# A nanobody against a clostridial helix-turn-helix protein

The site on this helix-turn-helix domain-containing protein from Clostridia poses a mixed chemical problem. Nonpolar side chains lie beside an acidic loop and a lysine-bearing strand, so a binder has to cover greasy surface while compensating any polar groups it strips of water. All structures and binding changes described here are computed, and none has been checked by measurement.

Target sequence: MARKDECREFKSMDDLPLMLTPYDLRDFLGKGQRQTYELINRDDFPKVKDGPHIKIPKWLLIEYINDKVRKGEPL

Starting nanobody (VHH) sequence: QVQLQESGGGLVQAGGSLRLSCAASGSTSSIVIMGWYRQAPGKQRELVAHSTNIGYTDYADSVKGRFTISRDNAKNTVYLQMNSLKPEDTAVYYCNAIARISKGDYEPYWGQGTQVTVSS

Co-folded model of the target and the binder:
């Protein structure tokens, strides 16, 4: 079933909003809040700070994920 | 530093068209996304459309098929062609640019806004 996971992952990304909140990211990743913020706080994770709010642009998130997959690094 | 200047807003009857322009100046090579947001009175600012530096575009569901974002890279200008306008499109439209500051760190820049009013 390995190739089926690739297709489902692609469909899940198509469902993402254009600008994700941390809540949207948590929901997409299926992780807890602490784990999600650990990801967001990485130096290389793409985030836009707009006052007290953080937004994650969909296409930058996709680029980040693809880079991690290409390098064999964990998300 | 990025500066954004919008133009092209105005009053139009329902069913009409307008074209918004946004010229970017300053550190324009750091821009990765340009887009348009809008804010109606009493509502939160919402994303309308964006265009990435690698040619992808995307739209809010409420404007798909009616609005088109385009870029003129030589002029560092983004346009929003708005067709089949509805009273619900009435808002202040803001140009937005997202620029890379450092690895993983991006910052938004905003124009002053241009009023679009659609009469029924």
């Amino acid at each position: 079933m390995a190739r089926k996971d690739e297709c489902r992952e692609f469909k899940s990304m198509d469902d993402l909003p254009l600008m994700l909140t941390p809540y949207d990211l948590r929901d997409f990743l299926g992780k807890g809040q602490r784990q999600t913020y650990e990801l967001i706080n990485r130096d290389d994770f793409p985030k836009v700070k707009d006052g007290p709010h953080i937004k994650i642009p969909k296409w930058l998130l996709i680029e980040y994920i693809n880079d991690k997959v290409r390098k064999g690094e964990p998300l | 530093q990025v500066q954004l200047q919008e133009s092209g807003g105005g009053l139009v009857q329902a069913g009409g068209s307008l074209r918004l322009s946004c010229a970017a100046s300053g550190s324009t090579s750091s821009i990765v996304i340009m887009g348009w947001y809008r804010q109606a009175p009493g509502k939160q600012r919402e994303l309308v459309a964006h265009s990435t530096n690698i040619g992808y575009t995307d739209y809010a569901d409420s404007v798909k098929g009616r609005f088109t974002i385009s870029r003129d890279n030589a002029k560092n200008t983004v346009y929003l062609q708005m067709n089949s306008l509805k009273p619900e499109d009435t808002a202040v439209y803001y140009c937005n640019a997202i620029a890379r500051i450092s690895k993983g760190d991006y910052e938004p820049y905003w124009g002053q806004g241009t009023q679009v009013t659609v009469s029924s």

Numbering runs sequentially along each chain and follows no antibody scheme. Each step edits the template, meaning the best design so far, and is judged against it.

## The CDR3 backbone and its neighbors

Step 1 makes G104P in CDR3, where the glycine backbone hydrogen-bonds to that of target Lys47. The edit is computed to be unfavorable, and no reliable binding pose emerges. Proline lacks an amide hydrogen and restricts the backbone, either of which could disturb this pairing.

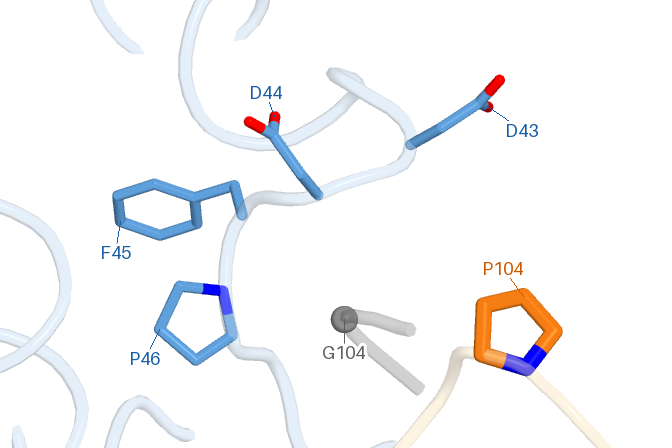
G104P laid onto the template's pose near target Asp43 to Pro46, with the old residue gray, the new one orange and target residues blue. Here and below, any dashes link polar atoms that lie close in one sampled model; the discussion ignores those that don't recur across predictions.

Step 2 combines Y59W+G104M. The binder's Tyr59, in CDR2, only grazes target Leu18, while its Gly104 pairs with target Lys47. This combination is computed to be unfavorable. The complex is too uncertain to show which edit is responsible.

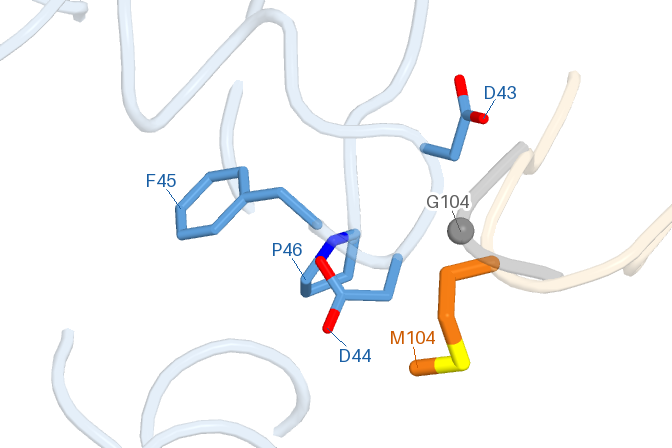
G104M beside target Asp43, Asp44, Phe45 and Pro46.

In step 3, K103T replaces a CDR3 lysine that rests against target Asp44. The computed effect is unfavorable, with no dependable placement of the binder. Short, β-branched threonine may fail to reproduce the reach of lysine's aliphatic stem.

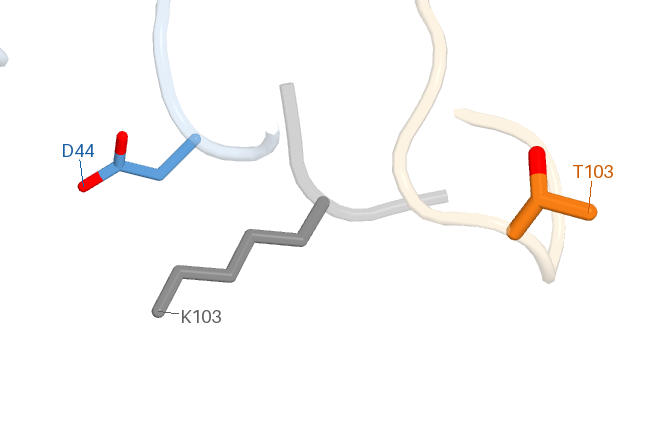
K103T laid onto the template's pose, next to target Asp44.

Step 4 introduces Y106M. The CDR3 tyrosine contacts target Pro46, Val48 and Leu60, and its backbone bonds to target Lys47. This edit is computed to be favorable and enters the template. Methionine keeps those interactions, adds packing with target Lys47 and Pro57, and extends the backbone pairing to target Lys49. Nearby, binder Lys103 and Gly104 engage target Asp43, and binder Asp105 gains a salt bridge to target Lys47. A flexible nonpolar side chain probably lets the loop settle more closely along the strand.

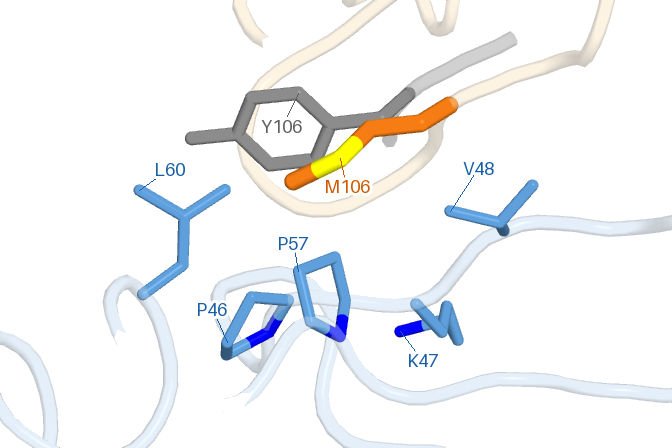
Y106M among target Pro46, Lys47, Val48, Pro57 and Leu60.

## The nonpolar surface and the strand's lysines

Step 5 applies D58N+R100G+P108N. In CDR2, Asp58 lies against target Leu18; in CDR3, Arg100 brushes target Leu60 and Pro108 meets target Val48 and Asp50. Together the edits are computed to be strongly unfavorable, leaving no credible pose. Adding glycine and removing proline may loosen CDR3, although no edit is isolated.

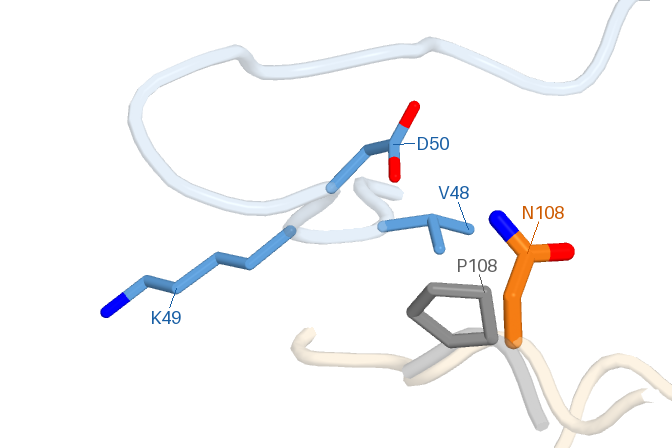
P108N with target Val48, Lys49 and Asp50.

G104D+P108V, in step 6, changes the glycine now bonded to the target backbone at Asp43 and Lys47, along with the proline over target Val48 and Asp50. The computed outcome is strongly unfavorable, and the binding mode is unresolved. Aspartate could suit the acidic loop poorly, but the proline edit may also contribute.

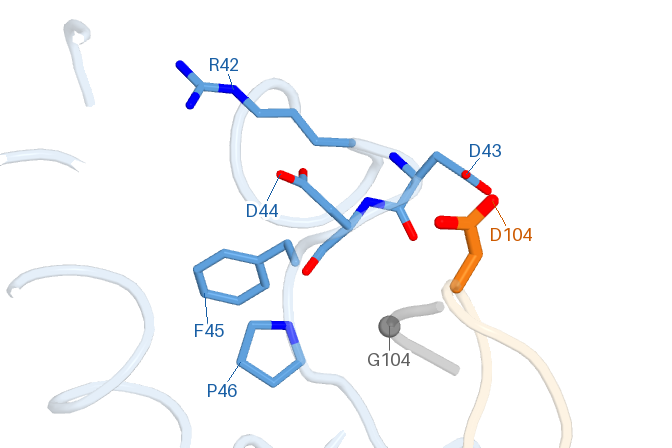
G104D laid onto the template's pose, with target Arg42 to Pro46.

Step 7 alters all three CDRs through I33R+Y56R+G104N. Binder Ile33 touches target Pro57, binder Tyr56 leans on target Trp59, and the glycine pairs with target Asp43 and Lys47. The set is computed to be highly unfavorable. No trustworthy pose remains, so both charge on nonpolar surface and loss of the glycine are possible causes.

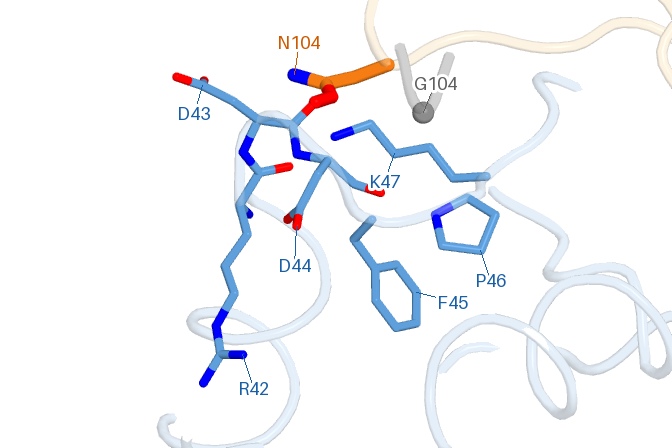
G104N alongside target Arg42 to Lys47.

Step 8 makes I54F+D105Q. Ile54 in CDR2 scarcely reaches target Glu63, whereas Asp105 in CDR3 forms salt bridges with target Lys47 and Lys49. The pair is computed to be unfavorable. The phenylalanine packs against target Leu60 and Glu63, and binder Asp58 gains a hydrogen bond to target Trp59. However, the glutamine only skims the lysines, and binder Met106 loses its packing with target Lys47. Losses along the strand plausibly outweigh the CDR2 gains.

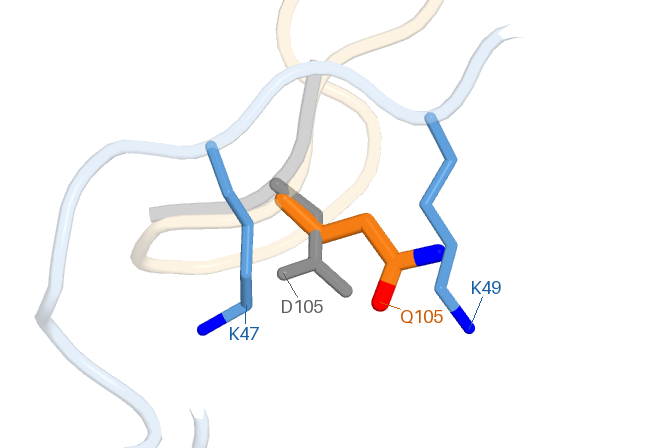
D105Q facing target Lys47 and Lys49.

Step 9 replaces the same salt-bridging aspartate through D105Y alone. The edit is computed to be roughly neutral and is not retained. Tyrosine lies against target Lys49, suggesting that packing on a lysine's hydrocarbon stem can offset the lost charge pairing.

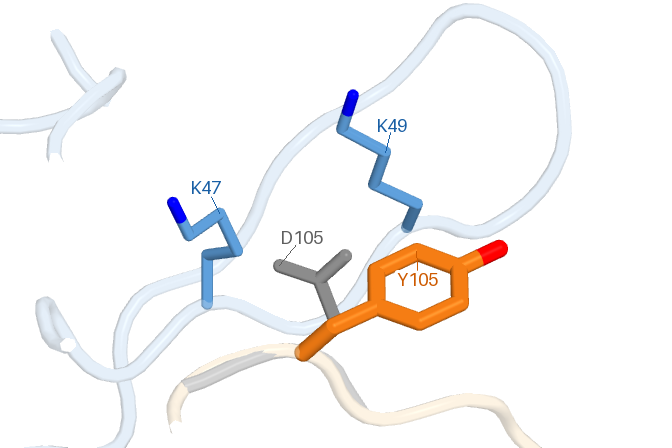
D105Y with target Lys47 and Lys49.

## The acidic loop and the tryptophan patch

In step 10, G104Y puts an aromatic ring at the position whose backbone bonds to target Asp43 and Lys47. This single edit is computed to be strongly unfavorable, and the binder cannot be placed reliably. The loop probably needs either glycine's small size or the backbone angles it permits.

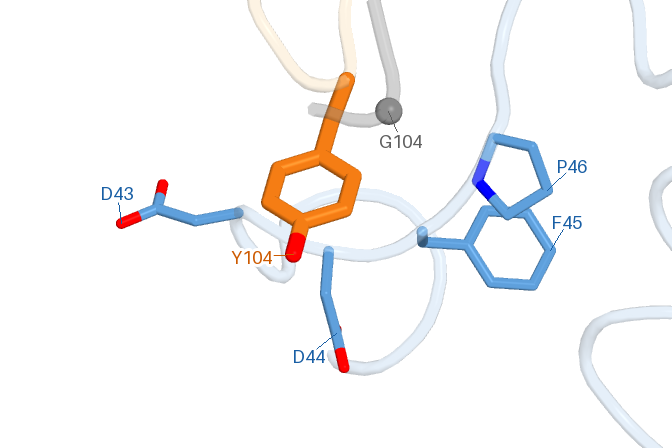
G104Y near target Asp43, Asp44, Phe45 and Pro46.

Step 11 makes Y56E at the CDR2 tyrosine lying on target Trp59. Computed binding is essentially unchanged, so the template stands. Glutamate still contacts the tryptophan, implying that an aromatic ring is dispensable here.

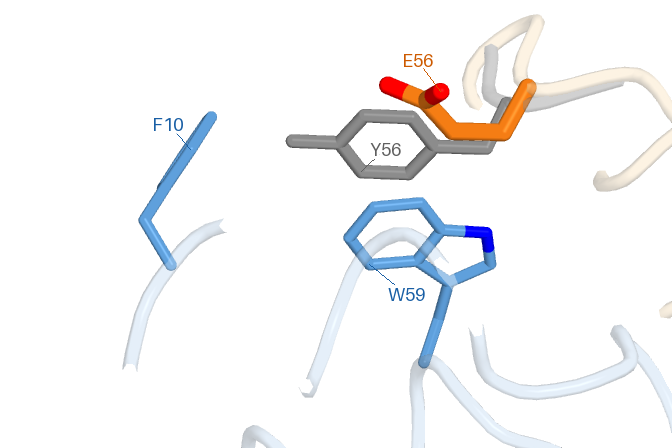
Y56E with target Phe10 and Trp59.

Step 12 joins T52N+N53D in CDR2, where Thr52 lightly touches target Trp59 and Asn53 has no steady partner. The pair is computed to be favorable, and both edits are carried forward. The new asparagine packs against the tryptophan, while the aspartate just reaches it. In CDR1, Val32 and Ile33 also gain contact with this ring, and Ile33 exchanges target Pro57 for target Met19. Binder Lys103 lets go of target Asp43. Fuller enclosure of the tryptophan is the likely benefit, though neither edit can be credited alone.

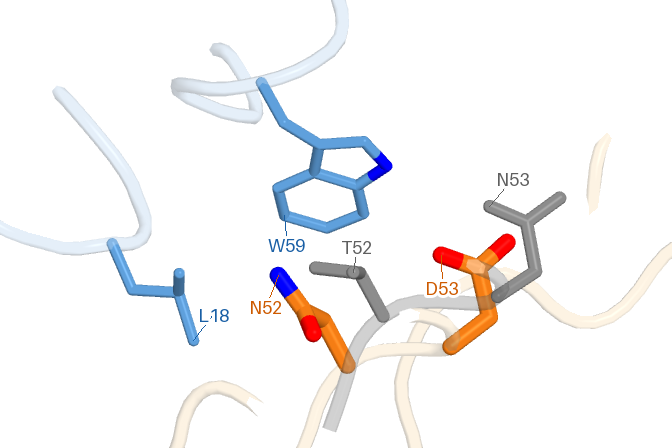
T52N+N53D beside target Leu18 and Trp59.

## The strand edge and the CDR2 flank

Step 13 applies G104D+D105S+E107H within CDR3. The glycine bonds to target Asp43 and Lys47, the aspartate bridges target Lys47 and Lys49, and the glutamate grazes target Val48 and Lys49. The result is computed to be strongly unfavorable, with no convincing pose. Loss of the glycine is the leading suspect, given step 10.

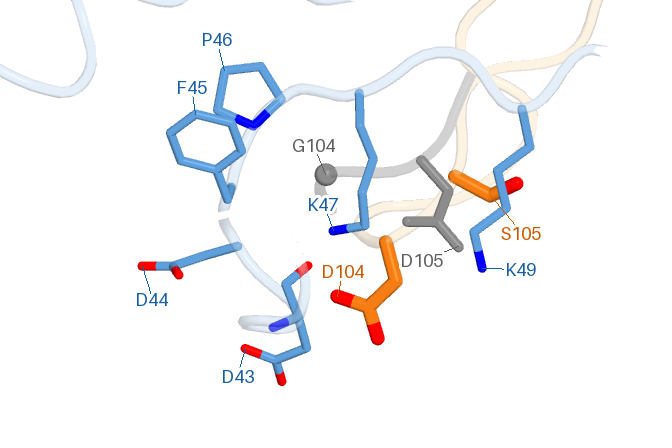
G104D+D105S laid onto the template's pose, with target Asp43 to Lys47 and Lys49.

In step 14, N52T+M106Y+E107Y restores two starting residues and changes the glutamate at the fringe of target Val48 and Lys49. Binder Asn52 sits on target Trp59, and binder Met106 spans target Pro46, Lys47, Val48, Pro57 and Leu60. The computed effect is strongly unfavorable. Binder Thr52 still meets the tryptophan, Tyr106 keeps its backbone bonds but misses target Pro57, and the tyrosine at 107 hardly touches target Val48. CDR1 loses target Trp59 and Met19, although binder Ile33 and Pro108 regain target Pro57 and Val48, respectively. Reversal of the earlier packing gains may explain the decline, but a cost from E107Y cannot be excluded.

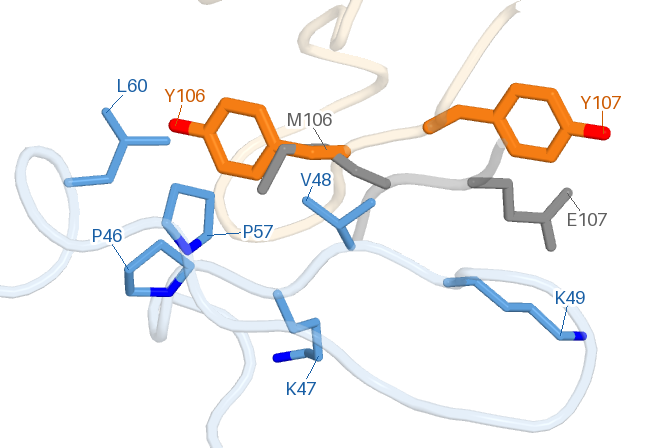
M106Y+E107Y among target Pro46 to Lys49, Pro57 and Leu60.

Step 15 combines Y56E+K103L+D105Y. The CDR2 tyrosine now rests on target Leu18, the lysine on target Asp44, and the aspartate pairs with target Lys47 and Lys49. This set is computed to be favorable and becomes the template. The glutamate and leucine keep their predecessors' partners, while the new tyrosine packs against both lysines. Binder Asp58 gains a hydrogen bond to the backbone of target Leu18, and binder Ile54 eases away from target Trp59. Because Y56E and D105Y are each neutral in an earlier template, the benefit could come from leucine, from the combination or from the changed background.

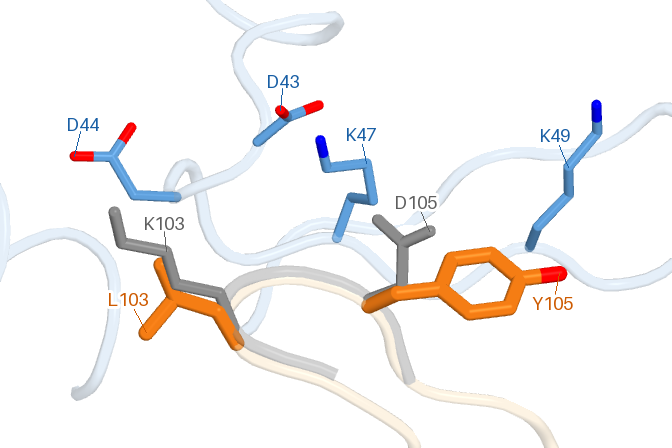
K103L+D105Y with target Asp43, Asp44, Lys47 and Lys49.

Step 16 makes R100Y+G104L+Y105M in CDR3. The arginine brushes target Leu60, the glycine bonds to target Asp43 and Lys47, and the tyrosine covers the strand's lysines. These edits are computed to be highly unfavorable. No reliable contacts can be read, although the result fits a need for glycine at 104.

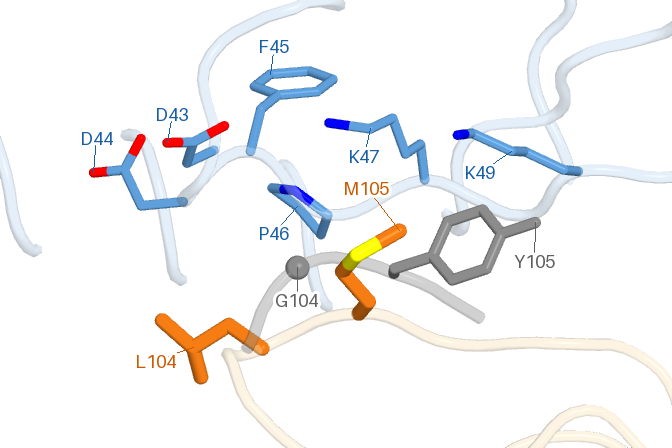
G104L+Y105M near target Asp43 to Lys47 and Lys49.

D53F+I54V+D58E alters CDR2 in step 17. Binder Asp53 now hydrogen-bonds to target Trp59, which binder Ile54 only grazes, and binder Asp58 both packs against target Leu18 and bonds to its backbone. The change is computed to be strongly unfavorable, and the pose becomes uncertain. Disruption of the aspartates' hydrogen bonds is a plausible cause, but the edits cannot be separated.

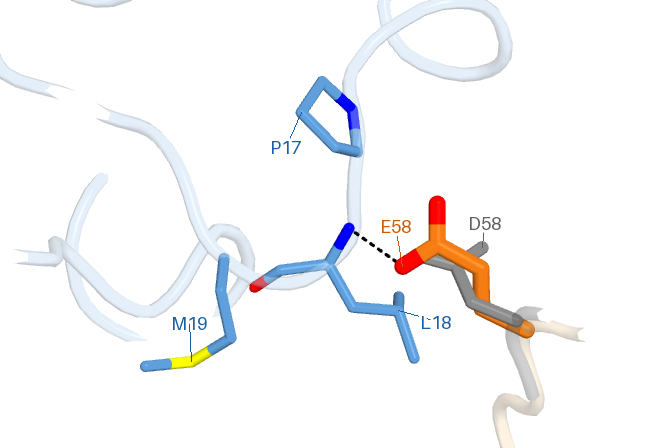
D58E beside target Pro17, Leu18 and Met19.

Step 18 introduces G104I+E107M, replacing the glycine paired with target Asp43 and Lys47 and the glutamate that skims target Val48 and Lys49. The computed outcome is strongly unfavorable, without a well-defined complex. Isoleucine probably hinders the backbone pairing, while the effect of E107M remains unknown.

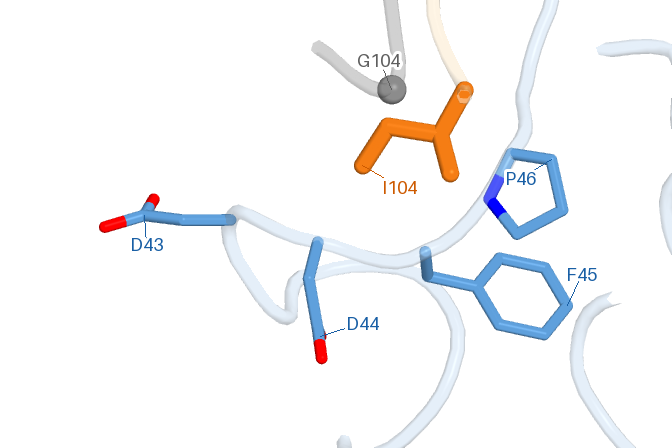
G104I with target Asp43, Asp44, Phe45 and Pro46.

## The whole interface

The best design is that of step 15, carrying T52N+N53D+Y56E+K103L+D105Y+Y106M. Its predicted binding is far more favorable than that of the starting nanobody, and its interface is modelled with moderate confidence.

Final sequence: QVQLQESGGGLVQAGGSLRLSCAASGSTSSIVIMGWYRQAPGKQRELVAHSNDIGETDYADSVKGRFTISRDNAKNTVYLQMNSLKPEDTAVYYCNAIARISLGYMEPYWGQGTQVTVSS

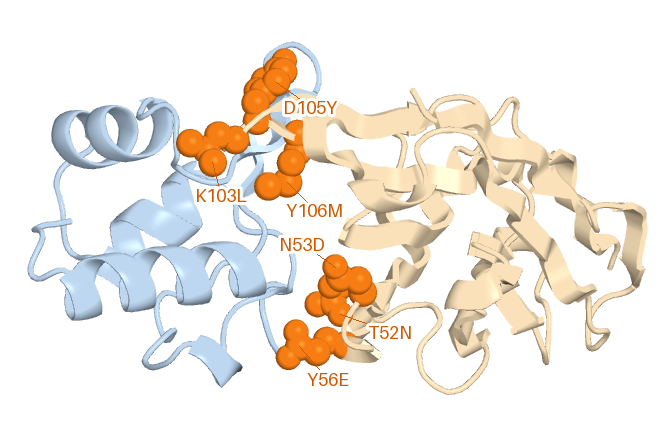
The final complex, with the target pale blue, the binder pale orange and side chains that differ from the start as orange spheres.

The predictions favor a CDR3 that pairs its backbone with target Asp43, Lys47 and Lys49. On the binder, this means glycine at 104 and flexible, nonpolar methionine in preference to tyrosine at 106. Position 105 can engage the target's lysines through either aspartate's charge or tyrosine's packing, and position 103 accommodates lysine or, in the final combination, leucine.

Around target Leu18, Met19 and Trp59, the favored binder keeps nonpolar Val32 and Ile33 together with His50, packs Asn52 against the tryptophan, and offers short hydrogen-bonding aspartates at 53 and 58. Its position 56 accepts tyrosine or glutamate.

Above all, the predictions argue against replacing binder Gly104, since every variant lacking it fares worse. They also disfavor threonine at 103 and, on the weaker evidence of combined edits, glutamine at 105 or the loss of binder Ile33, Asp58 or Pro108.